# Side-chain replacements in a minibinder against a bacterial cupin

The target was a bacterial cupin.

Target sequence: MSSLMKANFADSQDVRTPDKTRMAVVELNGQMASQLRLQPGWKWSECIKPLAGTESCQKSHVGFIQQGQLHVISDDGSELDVKAGDFYVFGPGHDGWVVGNEEVIAYEFESSTAATYAKG

Starting minibinder: GLSPEDRRRLRRLGELADRILDEGDEEAAEEFERLMRRSSNAMVLFAYIARRYGMTAKDLADKLARRAGSERFARFFDRLFI

Predicted complex (target, then binder):
């Protein structure tokens, strides 16, 4: 078994395209990552909320922005603006939207690999 | 408005969801996940299934994870949605 593995998001067989969204997913040895492409006008509460059914996004995010600008507002009222080069962590309970006319390109990673191997 | 292919996938996914919820069927859970990963409309299809059970997508995902009893479904919602 190789200790070195790679995958390119351009070759992903798992691409999801809800409104104004392209989410390409790869998984290597239990590690999942995604590339998000979000078009101008994208807003979670408009594009994803009708599918998720929750009042705000309940997902935890760890990732970084390669391109574009995203504004995020937490249920607690705090706000964050993220742009190219920013590494981010968003806890559950938020909304977010693309700022400006540039597509947002972001990469997200799972926050824990322990669920794959051991229980704590 | 679903395509004929999406309607066939939705029927199959619904059957698998029933087997997971009613019986904890591990093979059904494996096939369910495989079908979801091969559909560009996965979030929409899952939302339709959740509406059939009168649940949000998050609630259905959590219930499927509990019934399947497997680590592959433990993070299903976070792996499916943005």
């Amino acid at each position: 078994m190789s200790s070195l593995m790679k995958a390119n998001f351009a070759d992903s067989q798992d691409v999801r395209t809800p409104d104004k969204t392209r989410m390409a997913v790869v998984e290597l040895n239990g590690q999942m990552a995604s590339q998000l492409r979000l078009q101008p006008g994208w807003k979670w509460s408009e594009c994803i909320k009708p599918l998720a059914g929750t009042e705000s996004c309940q997902k935890s995010h760890v990732g970084f922005i390669q391109q574009g600008q995203l504004h995020v507002i937490s249920d607690d009222g705090s706000e964050l603006d993220v742009k190219a080069g920013d590494f981010y962590v968003f806890g559950p309970g938020h909304d977010g939207w693309v700022v400006g006319n540039e597509e947002v390109i972001a990469y997200e990673f799972e926050s824990s690999t322990a669920a794959t191997y051991a229980k704590g | 408005g679903l395509s004929p292919e999406d309607r066939r996938r939705l029927r199959r996914l619904g059957e698998l969801a029933d087997r997971i919820l009613d019986e904890g069927d591990e093979e059904a859970a494996e096939e369910f996940e495989r079908l979801m990963r091969r559909s560009s409309n996965a979030m929409v299809l899952f939302a339709y299934i959740a509406r059939r059970y009168g649940m949000t997508a998050k609630d259905l995902a959590d219930k499927l994870a509990r019934r399947a009893g497997s680590e592959r479904f433990a993070r299903f919602f976070d792996r499916l949605f943005i």

All structures and effects on binding described here were computed, not measured.

## Step 1: R79N

R79N, in the binder's fifth helix, was computed to be favorable and entered the working design. The arginine had formed salt bridges with the target's Glu27 and Glu110. Asparagine gave these up but kept the backbone hydrogen bond to target Arg16 and the packing against Met32. Because binder Arg75 already paired with Glu110, another long cation here may have been unnecessary.

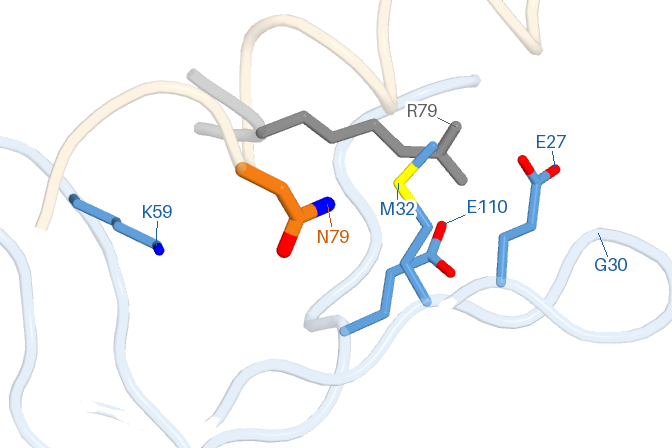
R79N near target Glu27, Met32, Lys59 and Glu110, with the old side chain gray, the new one orange and target residues blue. Here and below, any dashes link polar atoms that lie close in one sampled model; a bond that most other predictions lack is treated as absent in the text.

## Step 2: K58P

The calculation favored K58P, and it was carried forward. At the start of the binder's fourth helix, proline retained lysine's contact with target Thr54 but not with Gln58. Binder Thr56 now also reached Thr54, and binder Asp78 met target Tyr117. Proline suits a helix's first turn and may have steadied this segment.

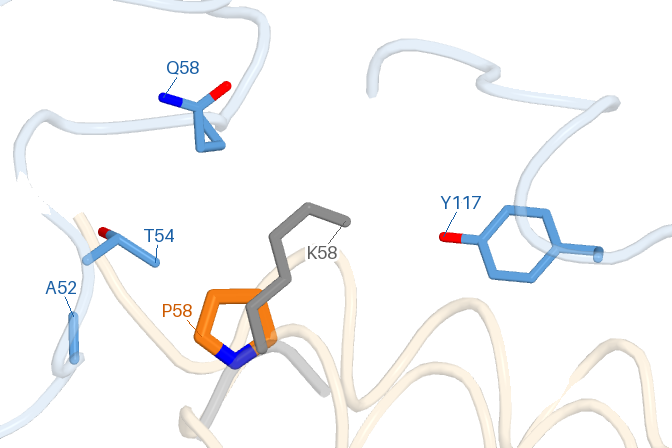
K58P beside target Ala52, Thr54, Gln58 and Tyr117.

## Step 3: F81M

F81M left predicted binding essentially unchanged and was not kept. In the binder's tail, methionine reproduced phenylalanine's packing on target Leu51 and Ala52 and its backbone hydrogen bond to Lys59, although some binder contacts with target Tyr117 lapsed. An aromatic ring seemed dispensable on this hydrophobic patch.

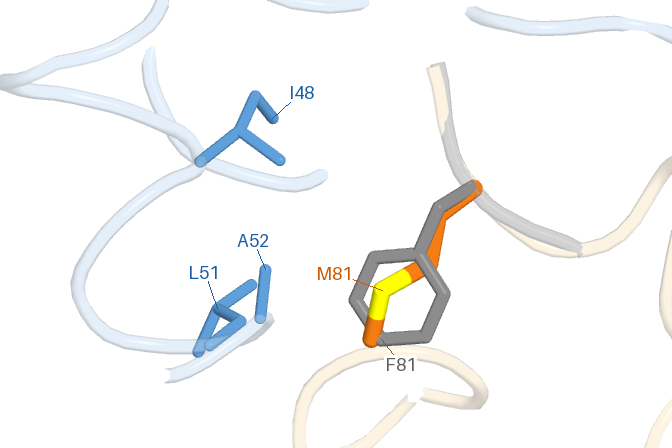
F81M with target Ile48, Leu51 and Ala52.

## Step 4: F76L

F76L was strongly disfavored by the calculation and was dropped. Phenylalanine, in the fifth helix, had only grazed target Arg16 and Met32, and leucine made no lasting contact. Binder Asp78 and Leu80 lost their packing on target Tyr117 and Arg16, respectively, suggesting that phenylalanine helped position its neighbors.

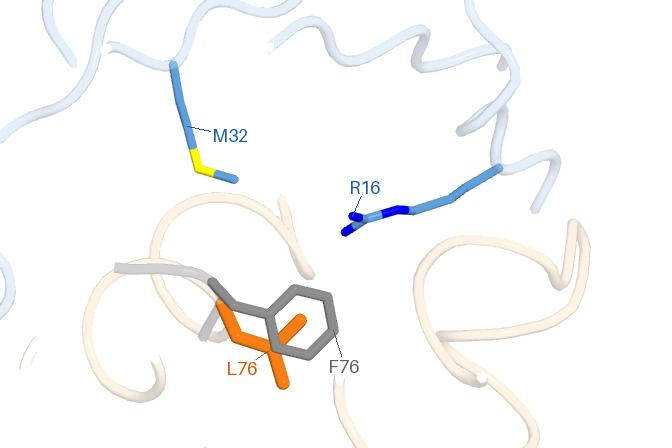
F76L near target Arg16 and Met32.

## Step 5: S40T+A57Y+L80R

S40T+A57Y+L80R gave a much poorer predicted binder and was discarded. Threonine in the loop at 40 lost serine's backbone hydrogen bond with target Thr17, while Tyr57 preserved alanine's contacts with target Ala52. In the tail, Arg80 gained a salt bridge to target Asp14, but lost leucine's backbone bond to Arg16 and brought a like charge beside it. Repulsion and the missing bonds were plausible causes, though no replacement was isolated.

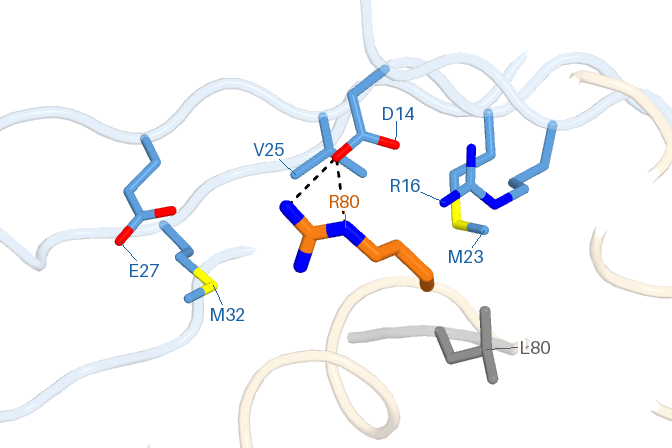
L80R among target Asp14, Arg16, Met23, Val25 and Glu27.

## Step 6: E5K

E5K was computed to be neutral, so the working design stood. Neither glutamate nor lysine at this first-helix position held a contact with the target, which probably explained why reversing the charge mattered little.

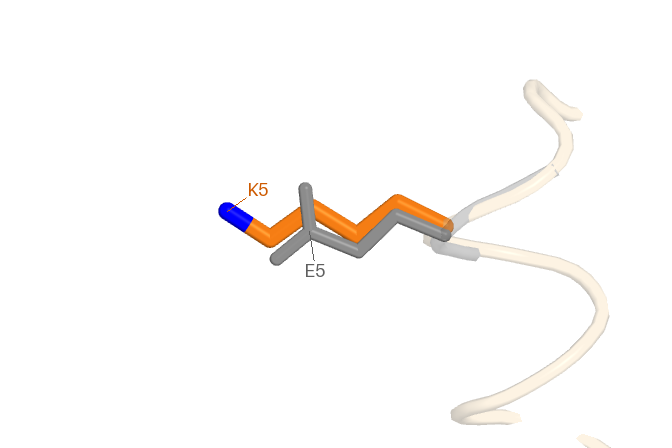
E5K, with no target residue close enough to be drawn.

## Step 7: R37Q+V44I+L80Y

R37Q+V44I+L80Y was predicted to diminish binding sharply and was set aside. Arg37, in the binder's second helix, had formed salt bridges with target Asp14 and Glu27, which neutral glutamine merely brushed. Ile44 still packed on target Leu51, and Tyr80 kept leucine's contacts with target Arg16. Binder Ser40 also lost its backbone bond with target Thr17. The lost charge pairing was a likely contributor, but was not tested alone.

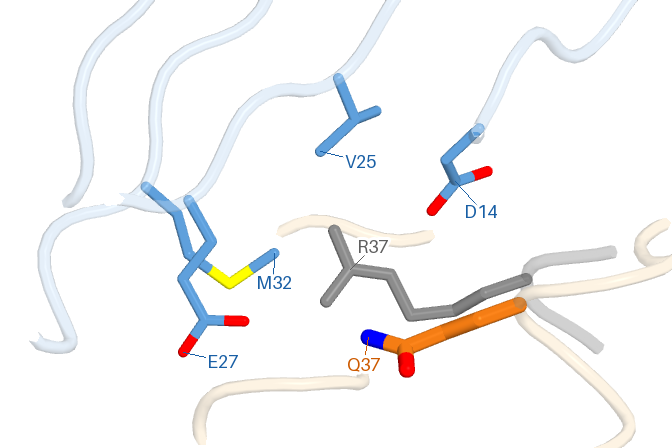
R37Q facing target Asp14, Val25, Glu27 and Met32.

## Step 8: S39H

The calculation disfavored S39H, and serine stayed. Both residues made only glancing contact with target Val15 from the loop after the second helix. Binder Ala74 and Asp78 lost their packing on target Tyr117, but that had also happened with the neutral E5K, so the contacts did not explain the decline.

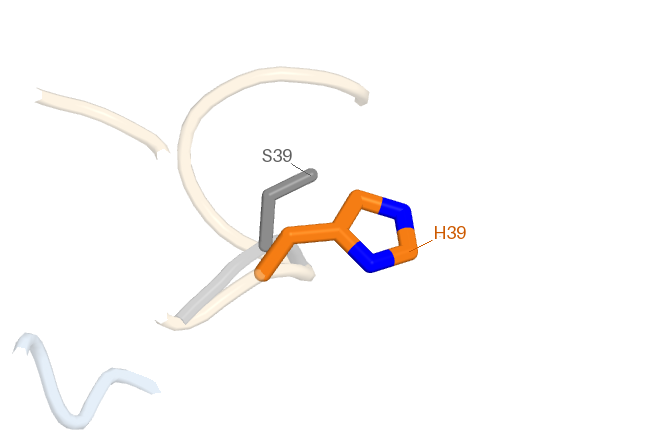
S39H, with no target residue within drawing range.

## Step 9: D62H

D62H made no appreciable difference to predicted binding and was not adopted. Aspartate, in the fourth helix, had lacked a stable partner, whereas histidine packed on target Tyr117 and Gly120 and hydrogen-bonded to the Tyr117 backbone. Binder Asp78 gained contacts nearby but lost its backbone bond to target Lys59, perhaps offsetting the gains.

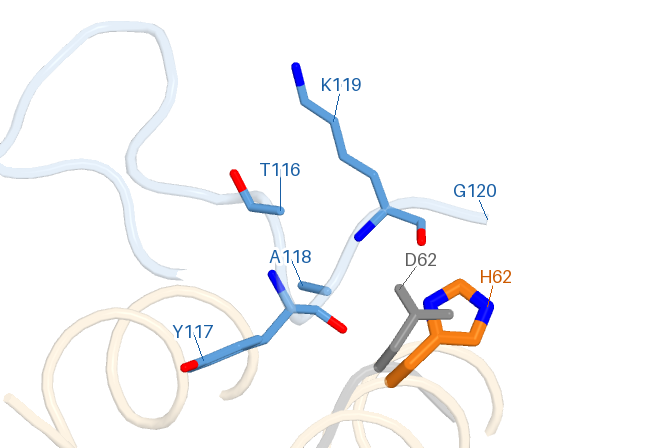
D62H alongside target Thr116, Tyr117, Ala118, Lys119 and Gly120.

## Step 10: A42S+F77M+D78L

A42S+F77M+D78L was predicted to boost binding and became the working design. Ser42, in the third helix, touched target Arg16 more lightly than alanine had, and position 77 had no persistent target contact before or after. Leu78, in the fifth helix, kept aspartate's packing on target Tyr117 without its backbone bond to Lys59; binder Phe81 also lost its bond to that lysine.

Binder Asp62 and Arg66 now engaged target Tyr117, and binder Gly69 formed a backbone hydrogen bond with target Lys119. A nonpolar leucine beside the tyrosine ring may have helped seat the target's C-terminal end, but the gain belonged to the combination.

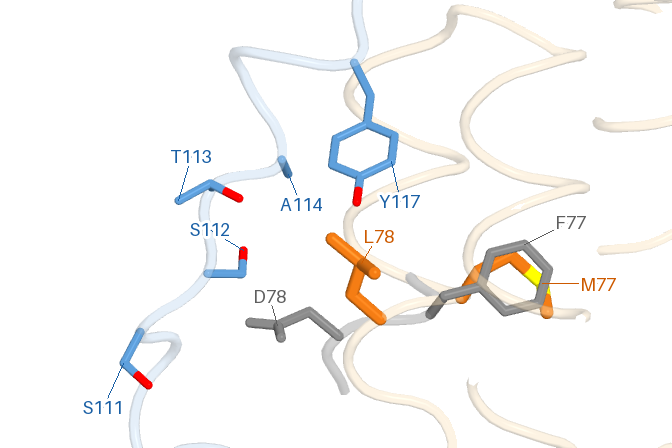
D78L and F77M near target Ser112, Thr113, Ala114 and Tyr117.

## Step 11: E71L+R75H+F81W

E71L+R75H+F81W was computed to be highly unfavorable and was not retained. In the fifth helix, Leu71 packed on target Ala114 and Ala115 as glutamate had. His75 hydrogen-bonded to target Glu110 but lacked arginine's salt bridges to it and Glu27. Trp81 made a backbone bond to target Lys59 while losing phenylalanine's packing on Ile48, Leu51 and Ala52. Either loss, electrostatic or hydrophobic, could have driven the result.

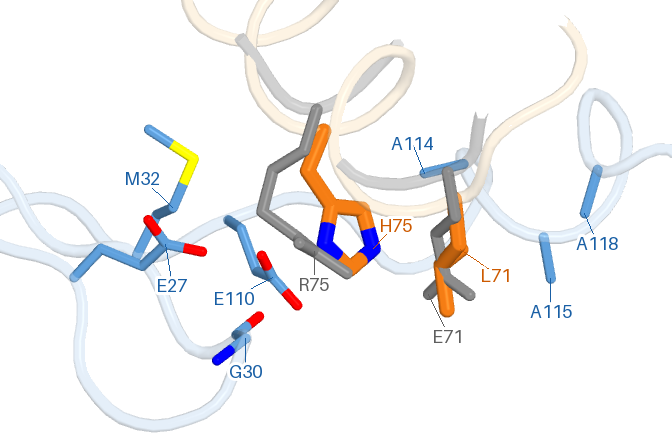
R75H and E71L with target Glu27, Gly30, Met32, Glu110, Ala114 and Ala115.

## Step 12: I82V

With I82V, predicted binding held level, and isoleucine remained. At the binder's C-terminus, the shorter valine no longer reached target Met23, but still packed on Leu36, Trp42 and Ile48 and kept the backbone bond to Trp44. This hydrophobic pocket apparently accepted either branched side chain.

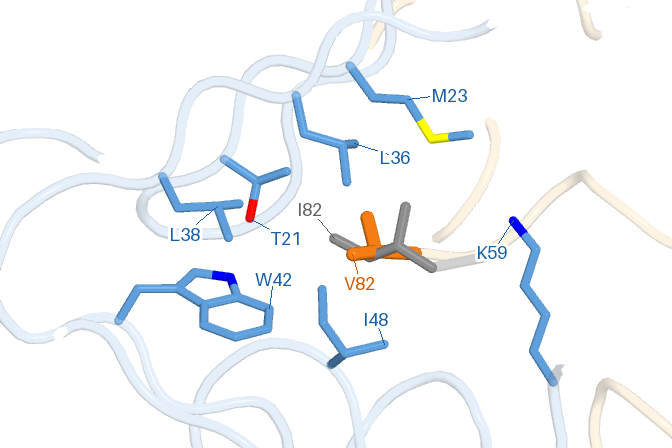
I82V among target Met23, Leu36, Leu38, Trp42 and Ile48.

## Step 13: A65P

A65P yielded a poorer predicted binder and was rejected. Alanine had packed on target Tyr117; proline did not, and binder Asp62 also lost its hydrogen bond and packing there. Unlike position 58, this site lay well into the fourth helix, where proline probably disturbed the backbone.

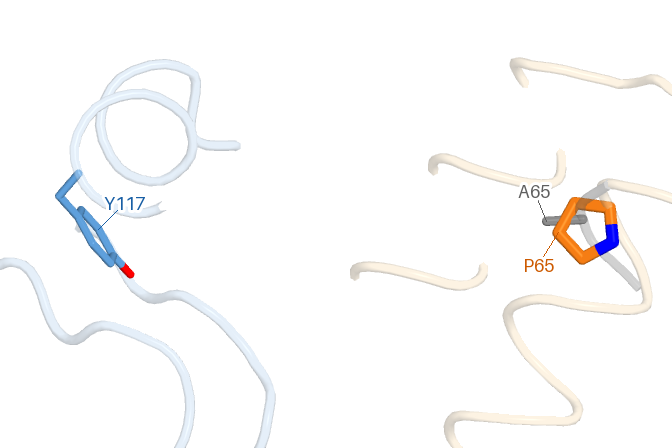
A65P opposite target Tyr117.

## Step 14: A47I

The calculation heavily disfavored A47I, so alanine was retained. Both residues packed on target Leu51 from the third helix. With isoleucine, however, binder Val44, Pro58 and Leu80 lost their packing on target Leu51, Ala52 and Arg16, respectively. The extra bulk may have wedged a close-fitting surface apart.

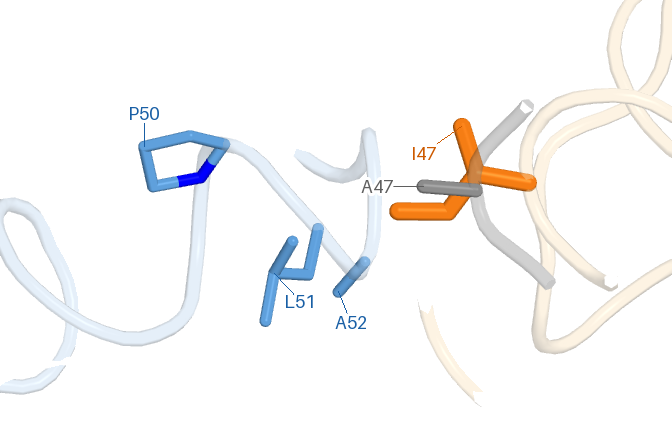
A47I against target Pro50, Leu51 and Ala52.

## Step 15: F76W

F76W was computed to be unfavorable and was not kept. Tryptophan hydrogen-bonded to target Asp14, which phenylalanine had only skimmed, while binder Asn79 lost its packing on target Lys59. With the smaller leucine also disfavored, the site appeared to suit phenylalanine's size and shape.

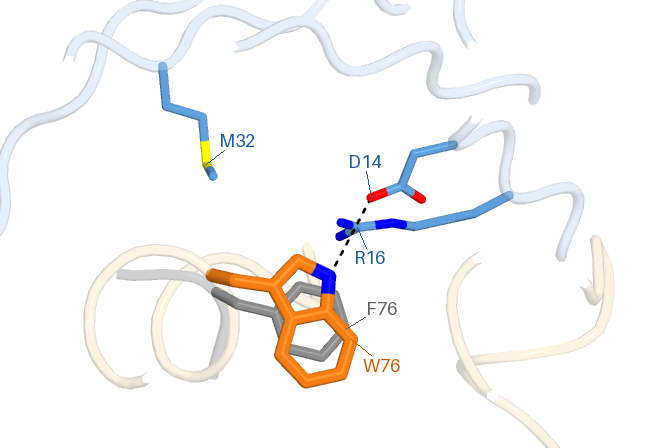
F76W near target Asp14, Arg16 and Met32.

## Step 16: R72E

R72E was neither favored nor disfavored by the calculation, and arginine stayed. This fifth-helix arginine had made only marginal contact with target Glu27, and glutamate held none. The position was probably too peripheral for its charge to matter.

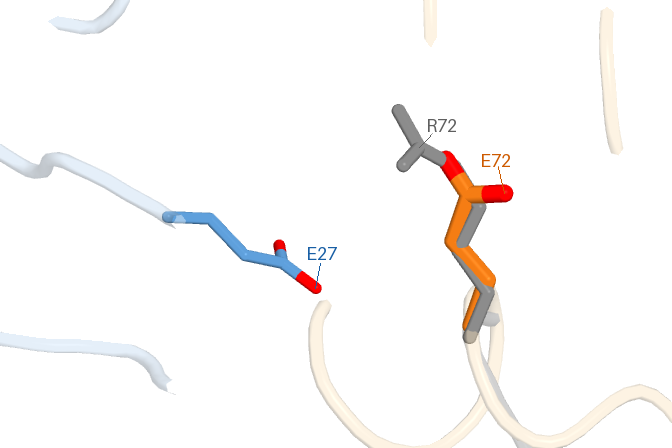
R72E near target Glu27.

## Step 17: R66L

Predicted binding was about the same with R66L, which was not adopted. Leucine in the fourth helix packed on target Tyr117 as arginine had, suggesting that this contact relied on nonpolar atoms more than on charge.

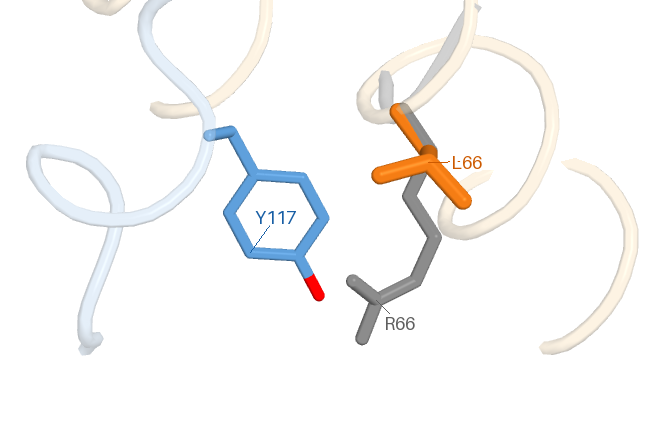
R66L beside target Tyr117.

## The resulting design

The best design, reached at step 10, carried A42S+K58P+F77M+D78L+R79N. It was a far better predicted binder than the starting sequence, and its interface was modelled with confidence.

Final minibinder: GLSPEDRRRLRRLGELADRILDEGDEEAAEEFERLMRRSSNSMVLFAYIARRYGMTAPDLADKLARRAGSERFARFMLNLFI

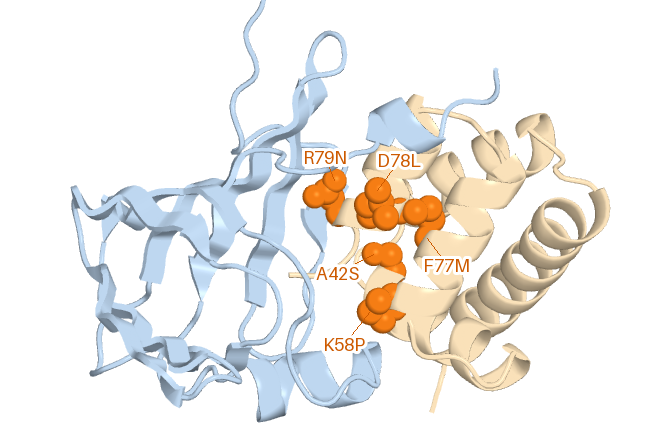
The final complex, with the target pale blue, the binder pale orange and side chains that differ from the start as orange spheres.

## What the predictions favored for this target

The predictions favored a hydrophobic binder tail: isoleucine or valine at 82 in the pocket formed by target Leu36, Trp42 and Ile48, and phenylalanine or methionine at 81 against target Leu51 and Ala52. Nearby, binder position 47 suited a small alanine and 58 a proline. Binder Ala65, Ala74, Leu78 and either arginine or leucine at 66 packed around target Tyr117.

Binder Arg37 and Arg75 paired with the target's acidic Asp14, Glu27 and Glu110, although their importance was inferred only from combined replacements. At 79, neutral asparagine was preferred to another arginine. Backbone hydrogen bonds tied binder Ser40 to target Thr17, Ala57 to Ala52, Asn79 and Leu80 to Arg16, and Ile82 to Trp44.

The calculation argued against isoleucine at binder position 47, proline at 65, histidine at 39, and leucine or tryptophan in place of Phe76. Arginine or tyrosine at 80 and tryptophan at 81 remained suspect, having appeared only in disfavored combinations. Extra contacts alone did not reliably improve predicted binding.